A nanobody against a DUF503 domain-containing protein, variant by variant

The starting design is a nanobody of 115 residues, modelled against a helix, a neighbouring strand and nearby loops of a DUF503 domain-containing protein. All structures and binding effects here are computed estimates that only experiments could confirm.

Target sequence: MKGLALEVELIIQESFSLKDKRRVLKSILDKSRAKYNVAAAEVSEQEILNRAVLAFSSVSNQYGQCERVLRSVIHLIDDQYQVEIVRIVWTEF

Starting nanobody: QLQLVESGGGLVQAGGSMRLSCAASRNIIPYRMGWHRQAPGKQRELVAKIRKTNTLYADSVKGRFTISRDNTKNTVYLQMNSLKVEDTAVYYCAALGLDDFQYYWGQGTQVTVSS

The two are predicted to dock like this:
């Protein structure tokens, strides 16, 4: 079994309330789970209006498959949302 | 190391049009390209981004601005139509490396929209 986790730190443009922020993050998490079958959660900076840290994980029999899936999540976030990706951390497990 | 040079900025009247160019020192295919702007006293904000043919725009510019890329010239463009005084800012070209997730920034070009 091969497992890979990804943490992504985001700046969220035009977040005027914690409610607005949570709506954007829920969309990212739900779409990532639905399209790529990843585990997903917000893991840090919950109280900061325009920032968030999201975590994602994938398991497979090949590390390369885990990486391809998680890179697709990064592209989905950058392609579909008014966010700036400011930090990415990879963890093997 | 990727270098980005913006051009095409200047003075334009409200309602007018302007086209910005961003020349890259290397092949832009492995990068997500974008435009950001910073008005005096404000934080830098996203204007538009493009990866392959997928584009995304800030709400404040949708329908007025168009981002495009020419991979043969390693150049990204921002066509700005129906310009407003609030579009006045320094416009920066940006690239996000798809392998290293590093940002590369140009030095900026001034756009001034007069009423």
């Amino acid at each position: 079994m091969k497992g890979l986790a990804l943490e992504v730190e985001l700046i969220i443009q035009e977040s005027f309330s914690l409610k607005d922020k949570r709506r954007v993050l829920k969309s990212i998490l739900d779409k990532s789970r639905a399209k790529y079958n990843v585990a997903a959660a917000e893991v840090s900076e919950q109280e900061i209006l325009n920032r968030a840290v999201l975590a994602f994980s994938s398991v497979s029999n090949q590390y390369g498959q885990c990486e391809r899936v998680l890179r697709s999540v990064i592209h989905l976030i950058d392609d579909q949302y008014q966010v700036e990706i400011v930090r990415i951390v990879w963890t093997e497990f | 190391q990727l270098q980005l040079v913006e051009s095409g900025g200047g003075l334009v009247q409200a309602g007018g049009s302007m086209r910005l160019s961003c020349a890259a020192s290397r092949n832009i295919i492995p990068y997500r390209m974008g435009w950001h702007r910073q008005a005096p006293g404000k934080q830098r904000e996203l204007v538009a981004k493009i990866r392959k043919t997928n584009t995304l725009y800030a709400d404040s510019v949708k329908g007025r601005f168009t981002i495009s890329r020419d991979n043969t010239k390693n150049t990204v463009y921002l066509q700005m139509n129906s310009l407003k005084v609030e579009d006045t800012a320094v416009y920066y070209c940006a690239a996000l490396g798809l392998d290293d997730f590093q940002y590369y920034w140009g030095q900026g070009t001034q756009v001034t929209v007069s009423s």

Numbering runs sequentially along each chain and follows no antibody scheme. From the binding loops CDR1 and CDR2, the nanobody's Arg32, Lys49 and Arg51 reach the target's acidic Asp78 and Asp79. CDR3 lies against the target's Arg71, Ile74 and His75 and the strand around Ile85, while the framework approaches its Gln13, Glu14, Gln82 and Glu84. Each variant is compared with the parent sequence, meaning the best design so far. Substituted residues always belong to the nanobody.

The first variant changes tyrosine 103 to proline in CDR3. The tyrosine rests against the target's Glu84 and hydrogen-bonds to the backbone of its Ile85. Predicted affinity decreases sharply, and the model cannot place the nanobody reliably. Proline restricts the backbone and lacks an amide hydrogen, so it may distort this end of the loop.

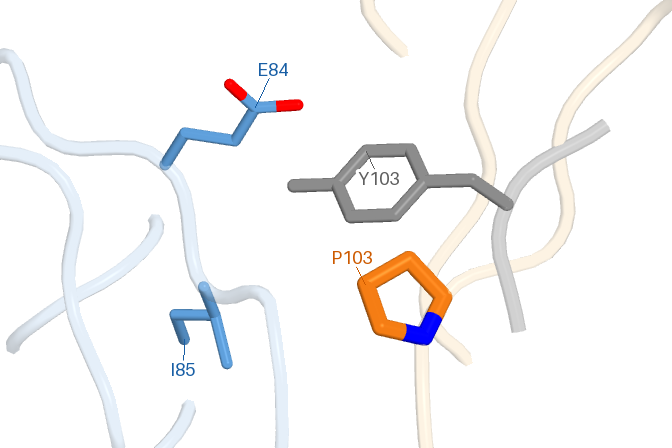
Tyrosine 103 to proline beside the target's Glu84 and Ile85, with the old side chain gray, the new one orange and target residues blue. Only one of the repeated predictions is pictured each time, with dashes for its possible hydrogen bonds; the text goes by what most predictions agree on, which may be fewer bonds.

In CDR1, arginine 32 to glutamine replaces a side chain that forms a salt bridge, a pairing of opposite charges, with the target's Asp78. This variant is far less likely to bind, by the model. No dependable binding arrangement emerges, suggesting that a neutral amide cannot stand in for the charge.

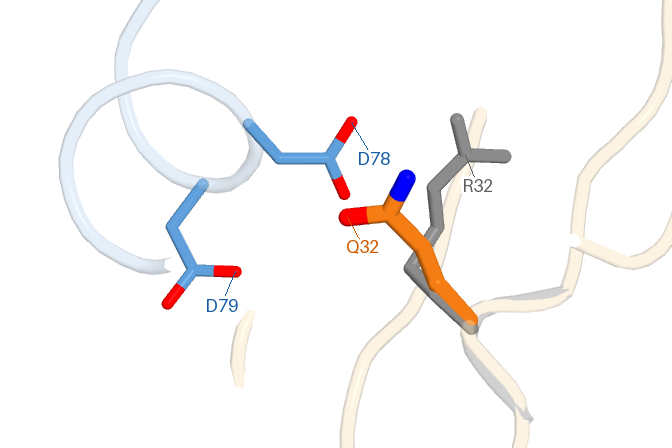
Arginine 32 to glutamine, overlaid on the parent's pose, with the target's Asp78 and Asp79.

Two CDR2 substitutions come together, lysine 49 to arginine and tyrosine 57 to asparagine. The lysine forms a salt bridge with the target's Asp78 and hydrogen-bonds to the backbone of its Asp78, Tyr81 and Val83, while the tyrosine grazes its Gln82. The pair is expected to hurt binding greatly, and the complex becomes uncertain. Arginine's broad tip may not fit where lysine's compact one does, although either substitution could be responsible.

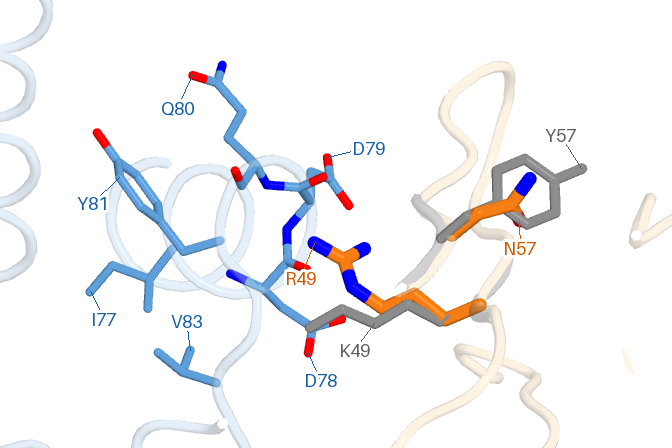
Lysine 49 to arginine and tyrosine 57 to asparagine, overlaid on the parent's pose, near the target's Asp78, Tyr81 and Val83.

Another variant combines arginine 51 to histidine with tyrosine 103 to arginine. Arg51 leans on the target's His75 and pairs with its Asp79, and Tyr103 meets its Glu84 and Ile85. Predicted affinity is about unchanged. His51 hydrogen-bonds to Asp79, Arg103 keeps the bond to the Ile85 backbone, and the nanobody's Arg32 gains contacts with His75 and Asp79, which may offset anything lost.

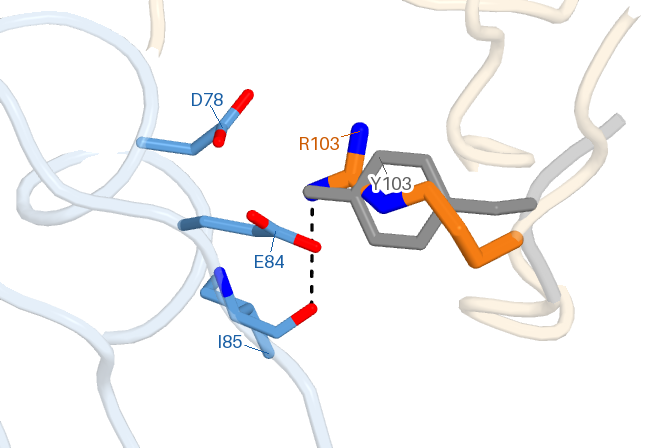
Tyrosine 103 to arginine, with the target's Asp78, Glu84 and Ile85.

Leucine 56 to glycine removes a CDR2 side chain lying across the target's Gln80, Tyr81 and Gln82. By the model, binding is about as likely as before. Glycine only brushes Gln82, and the nanobody's Asp59 loses its hydrogen bond to that residue, so these contacts appear dispensable.

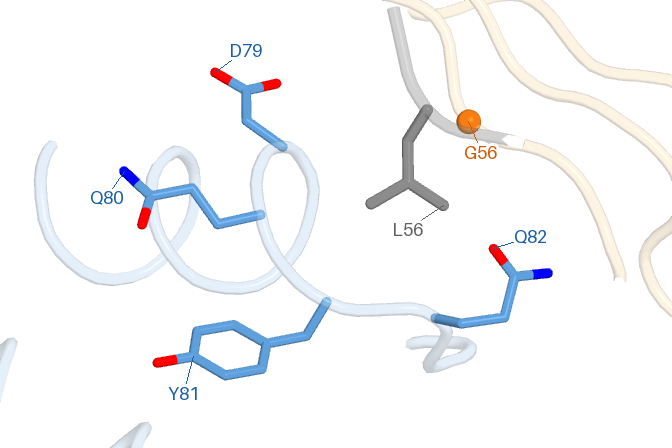
Leucine 56 to glycine, with target residues Asp79 through Gln82.

Arginine 32 to aspartate reverses the charge paired with the target's Asp78. The substitution is predicted to diminish binding severely. The nanobody has no reliable placement, plausibly because two carboxylates would now repel each other.

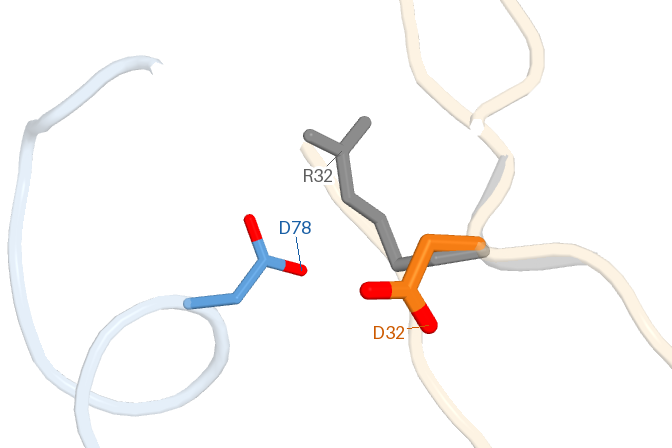
Arginine 32 to aspartate, overlaid on the parent's pose, with the target's Asp78.

Lysine 49 to histidine alters the residue linking the target's Asp78 with the backbone of its Tyr81 and Val83. Predicted affinity decreases greatly, and no convincing complex forms. Histidine is shorter and mostly uncharged, so it probably cannot satisfy this cluster of oxygen atoms.

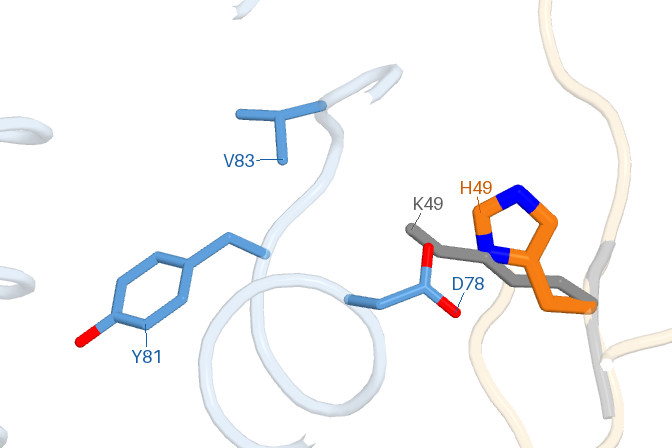
Lysine 49 to histidine, overlaid on the parent's pose, with the target's Asp78, Tyr81 and Val83.

Tyrosine 57 to glutamine changes a residue in glancing contact with the target's Gln82. It is predicted to boost binding, and Gln57 joins the parent sequence. Glutamine touches Gln82 just as lightly, so the contacts do not explain the gain.

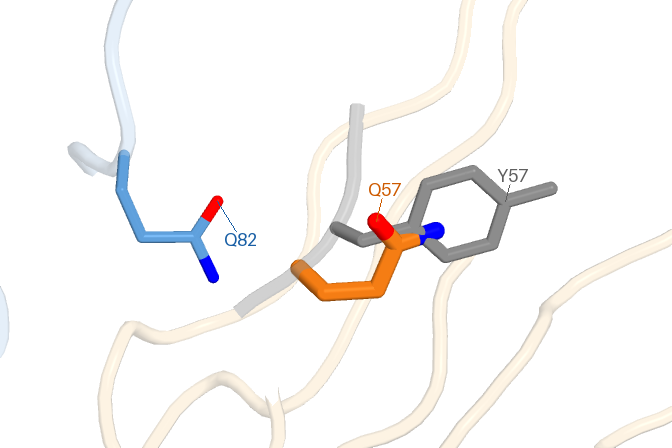
Tyrosine 57 to glutamine beside the target's Gln82.

Next door, alanine 58 to aspartate replaces a small side chain that skims the target's Glu14 and Gln82. This is expected to hurt binding. The aspartate holds no lasting contact with the target, and its negative charge may be unwelcome near Glu14.

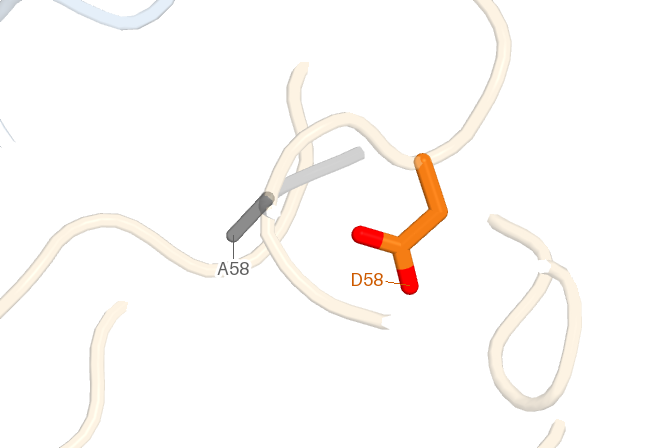
Alanine 58 to aspartate, with the parent overlaid on the variant's pose and no target residue near enough to draw.

Arginine 51 to histidine now accompanies alanine 58 to leucine. In the parent sequence, the arginine hydrogen-bonds to the target's His75 and forms a salt bridge with its Asp79, while the alanine just reaches its Glu14 and Gln82. Predicted binding holds roughly level, and neither substitution is kept. His51 hydrogen-bonds to Asp79, Leu58 settles against the target's Gln13 and Glu14, and the nanobody's Gln57 adds a backbone hydrogen bond to Gln82. These additions may simply balance the lost salt bridge.

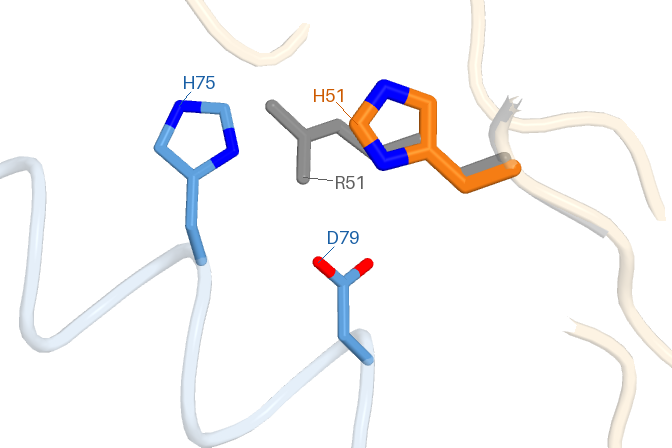
Arginine 51 to histidine, with the target's His75 and Asp79.

Tyrosine 103 to phenylalanine removes the hydroxyl from a residue hydrogen-bonded to the target's Ile85 backbone. It is expected neither to help nor to hurt. The ring lightly contacts the target's Glu84 and Ile85, the nanobody's Arg32 gains a salt bridge to Glu84, and its Leu46 stops resting on the target's Gln13. The hydroxyl seems unnecessary.

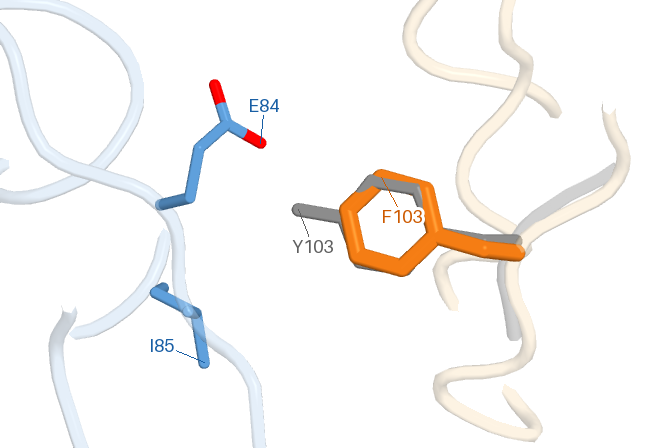
Tyrosine 103 to phenylalanine beside the target's Glu84 and Ile85.

Arginine 32 to serine puts a short polar group in place of the salt bridge partner of the target's Asp78. The variant is less likely to bind, by the model. Serine does hydrogen-bond to Asp78, which may explain why the loss is milder than with glutamine or aspartate, but this seems an incomplete replacement for the charge pair.

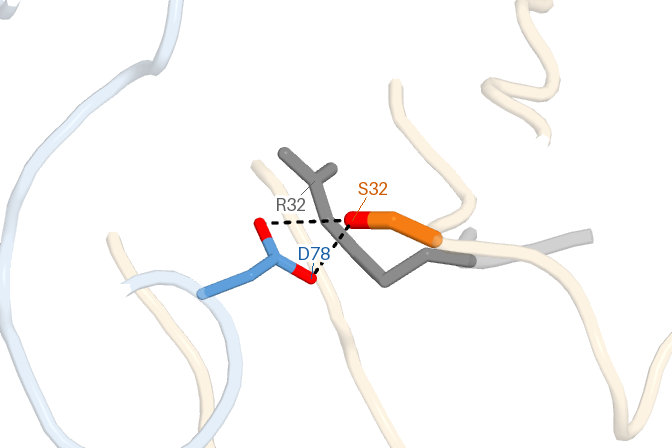
Arginine 32 to serine beside the target's Asp78.

In CDR3, phenylalanine 101 to glutamate replaces a ring nestled against the target's Ile74 and Ile88. Predicted affinity decreases. Glutamate still contacts Ile88 and adds a salt bridge to the target's Arg71 and a hydrogen bond to its Trp90. These probably fail to repay the lost hydrophobic contact and the cost of stripping water from a charge.

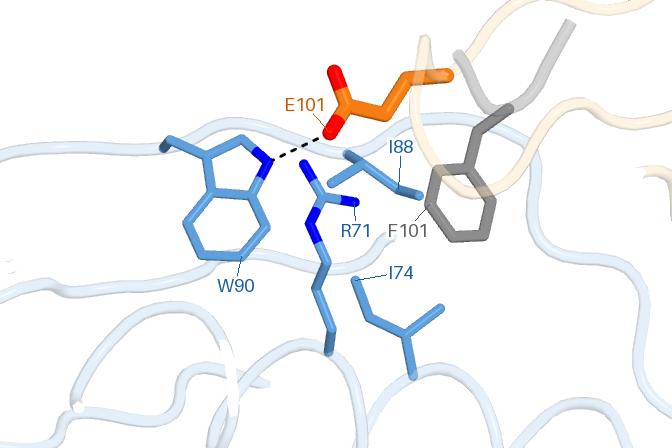
Phenylalanine 101 to glutamate among the target's Arg71, Ile74, Ile88 and Trp90.

Lysine 49 to histidine is next paired with asparagine 54 to glutamine. The lysine engages the target's Asp78 and nearby backbone, while the asparagine, also in CDR2, sits against its Asp79 and hydrogen-bonds to that residue's backbone. Together they are predicted to diminish binding greatly, leaving no trustworthy pose. Histidine alone already did this, so little can be inferred about the glutamine.

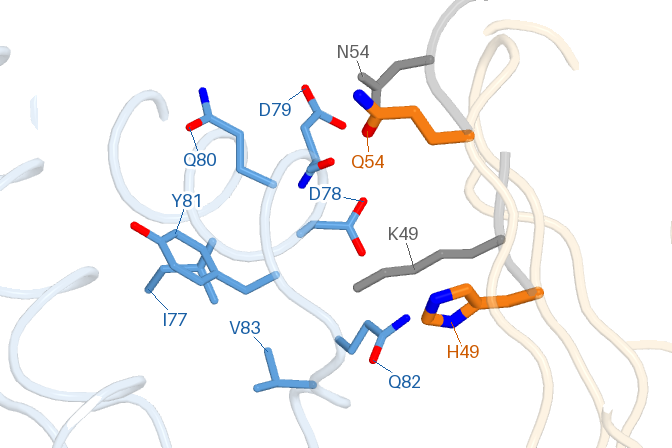
Lysine 49 to histidine and asparagine 54 to glutamine, with target residues Ile77 through Val83.

Asparagine 54 to serine shortens the side chain that meets the target's Asp79 and its backbone. The substitution is expected to hurt binding. Serine scarcely reaches Asp79, and the nanobody's Leu46 no longer leans on the target's Gln13. The shorter group probably cannot reproduce asparagine's fit.

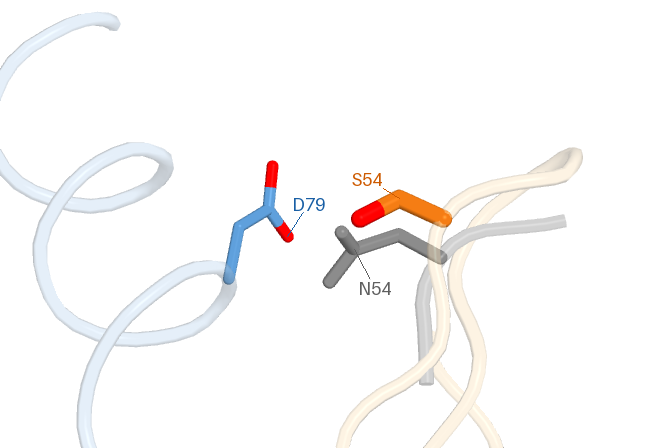
Asparagine 54 to serine beside the target's Asp79.

A CDR3 variant combines glutamine 102 to glutamate with tyrosine 103 to tryptophan. The glutamine has no persistent target contact, and the tyrosine bonds to the target's Ile85 backbone. Predicted affinity increases, and both substitutions enter the parent sequence. Glu102 also lacks a stable contact, Trp103 grazes the target's Glu84, and the nanobody's Leu46 loses its packing against the target's Gln13. These contacts offer no clear explanation, and neither substitution can be credited alone.

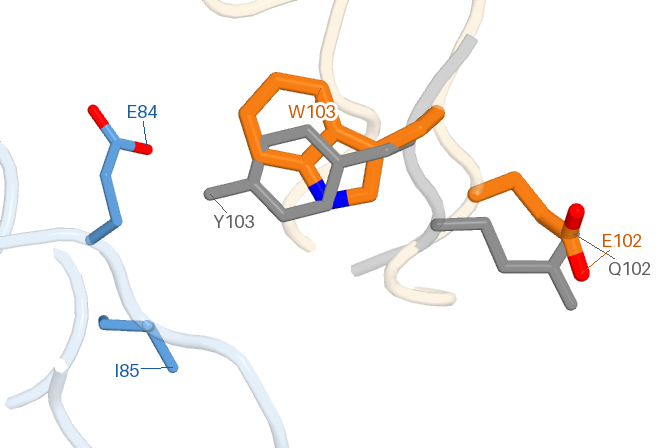
Tyrosine 103 to tryptophan and glutamine 102 to glutamate, with the target's Glu84 and Ile85.

Asparagine 54 to glycine removes the side chain resting on the target's Asp79. By the model, this variant is much less likely to bind, and its position on the target is unresolved. Losing the contact while making the loop more flexible may be the cause.

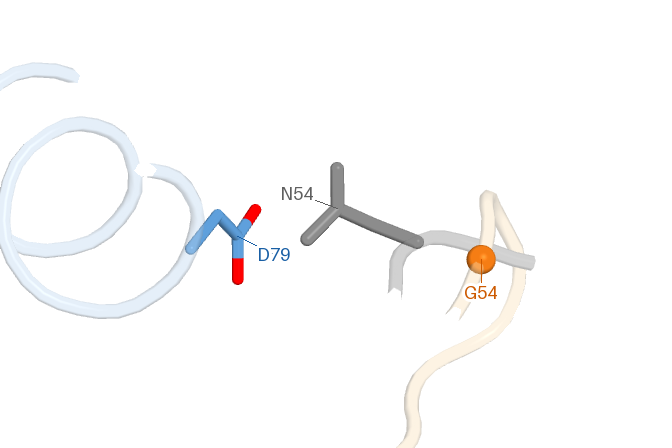
Asparagine 54 to glycine beside the target's Asp79.

Leucine 56 to glutamine places a polar group where leucine covers the target's Gln80, Tyr81 and Gln82. Predicted affinity decreases steeply. Gln56 hydrogen-bonds to the target's Asp79 backbone, the nanobody's Asp59 shifts its backbone bond from the target's Gln82 to Glu14, and the nanobody's Phe101 leaves the target's Ile74. Since glycine was tolerated in an earlier parent, lost packing alone is an unlikely cause, and glutamine may instead pull the interface into a poorer arrangement.

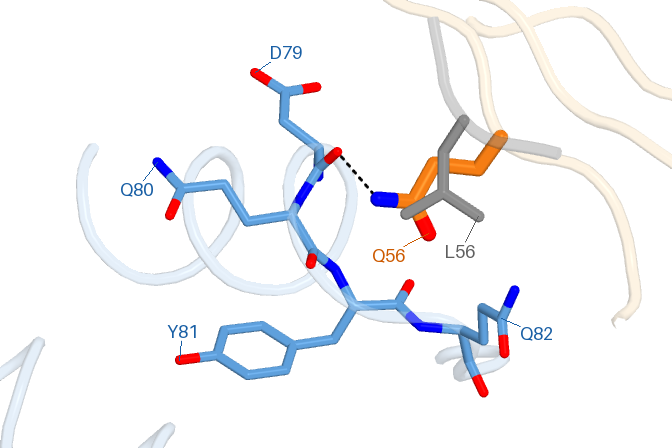
Leucine 56 to glutamine, with target residues Asp79 through Gln82.

Leucine 98 to asparagine changes a CDR3 residue that, in this parent sequence, only skims the target's Arg71 and His75. It is expected to help binding and is carried forward. Asparagine touches the same residues lightly, but the nanobody's Asp99 gains a backbone hydrogen bond to Arg71, so the benefit may come from a small adjustment of the loop.

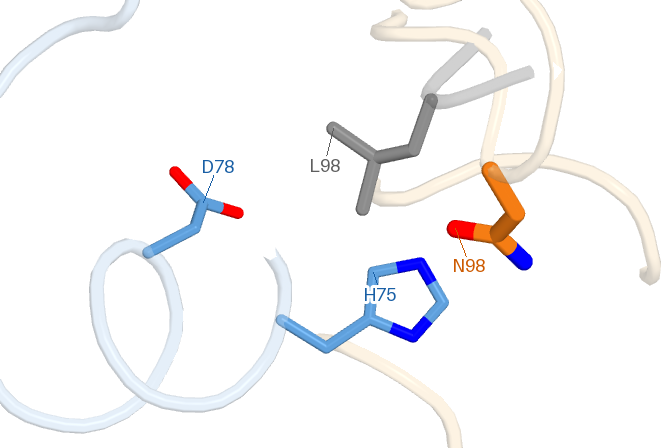
Leucine 98 to asparagine, with the target's His75 and Asp78.

The best design overall carries tyrosine 57 to glutamine, leucine 98 to asparagine, glutamine 102 to glutamate and tyrosine 103 to tryptophan. By the model, it is far more likely to bind than the starting design. Its interface is confidently predicted, with Trp103 now lying against the target's Glu84 and hydrogen-bonding to the Ile85 backbone.

Final nanobody: QLQLVESGGGLVQAGGSMRLSCAASRNIIPYRMGWHRQAPGKQRELVAKIRKTNTLQADSVKGRFTISRDNTKNTVYLQMNSLKVEDTAVYYCAALGNDDFEWYWGQGTQVTVSS

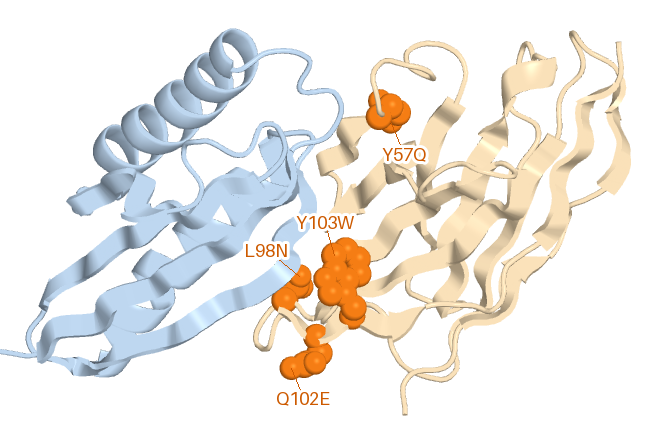
The whole final complex, with the target pale blue, the nanobody pale orange and side chains that differ from the start as orange spheres.

For this target, the predictions favor positive charge aimed at its Asp78, supplied by arginine at nanobody position 32 and by lysine at 49, which also bonds to the target backbone. They favor asparagine at 54 against the target's Asp79 and a hydrophobic ring at 101 against its Ile74 and Ile88. Around this core they prefer glutamine at 57, asparagine at 98, and glutamate at 102 together with tryptophan at 103.

Nanobody position 103 accepts several large side chains, 51 tolerates histidine in the combinations tried, and 56 takes leucine or glycine. The predictions argue against neutral or acidic residues at 32, histidine at 49, smaller residues at 54, glutamine at 56, acidic side chains at 58 or 101, and proline at 103.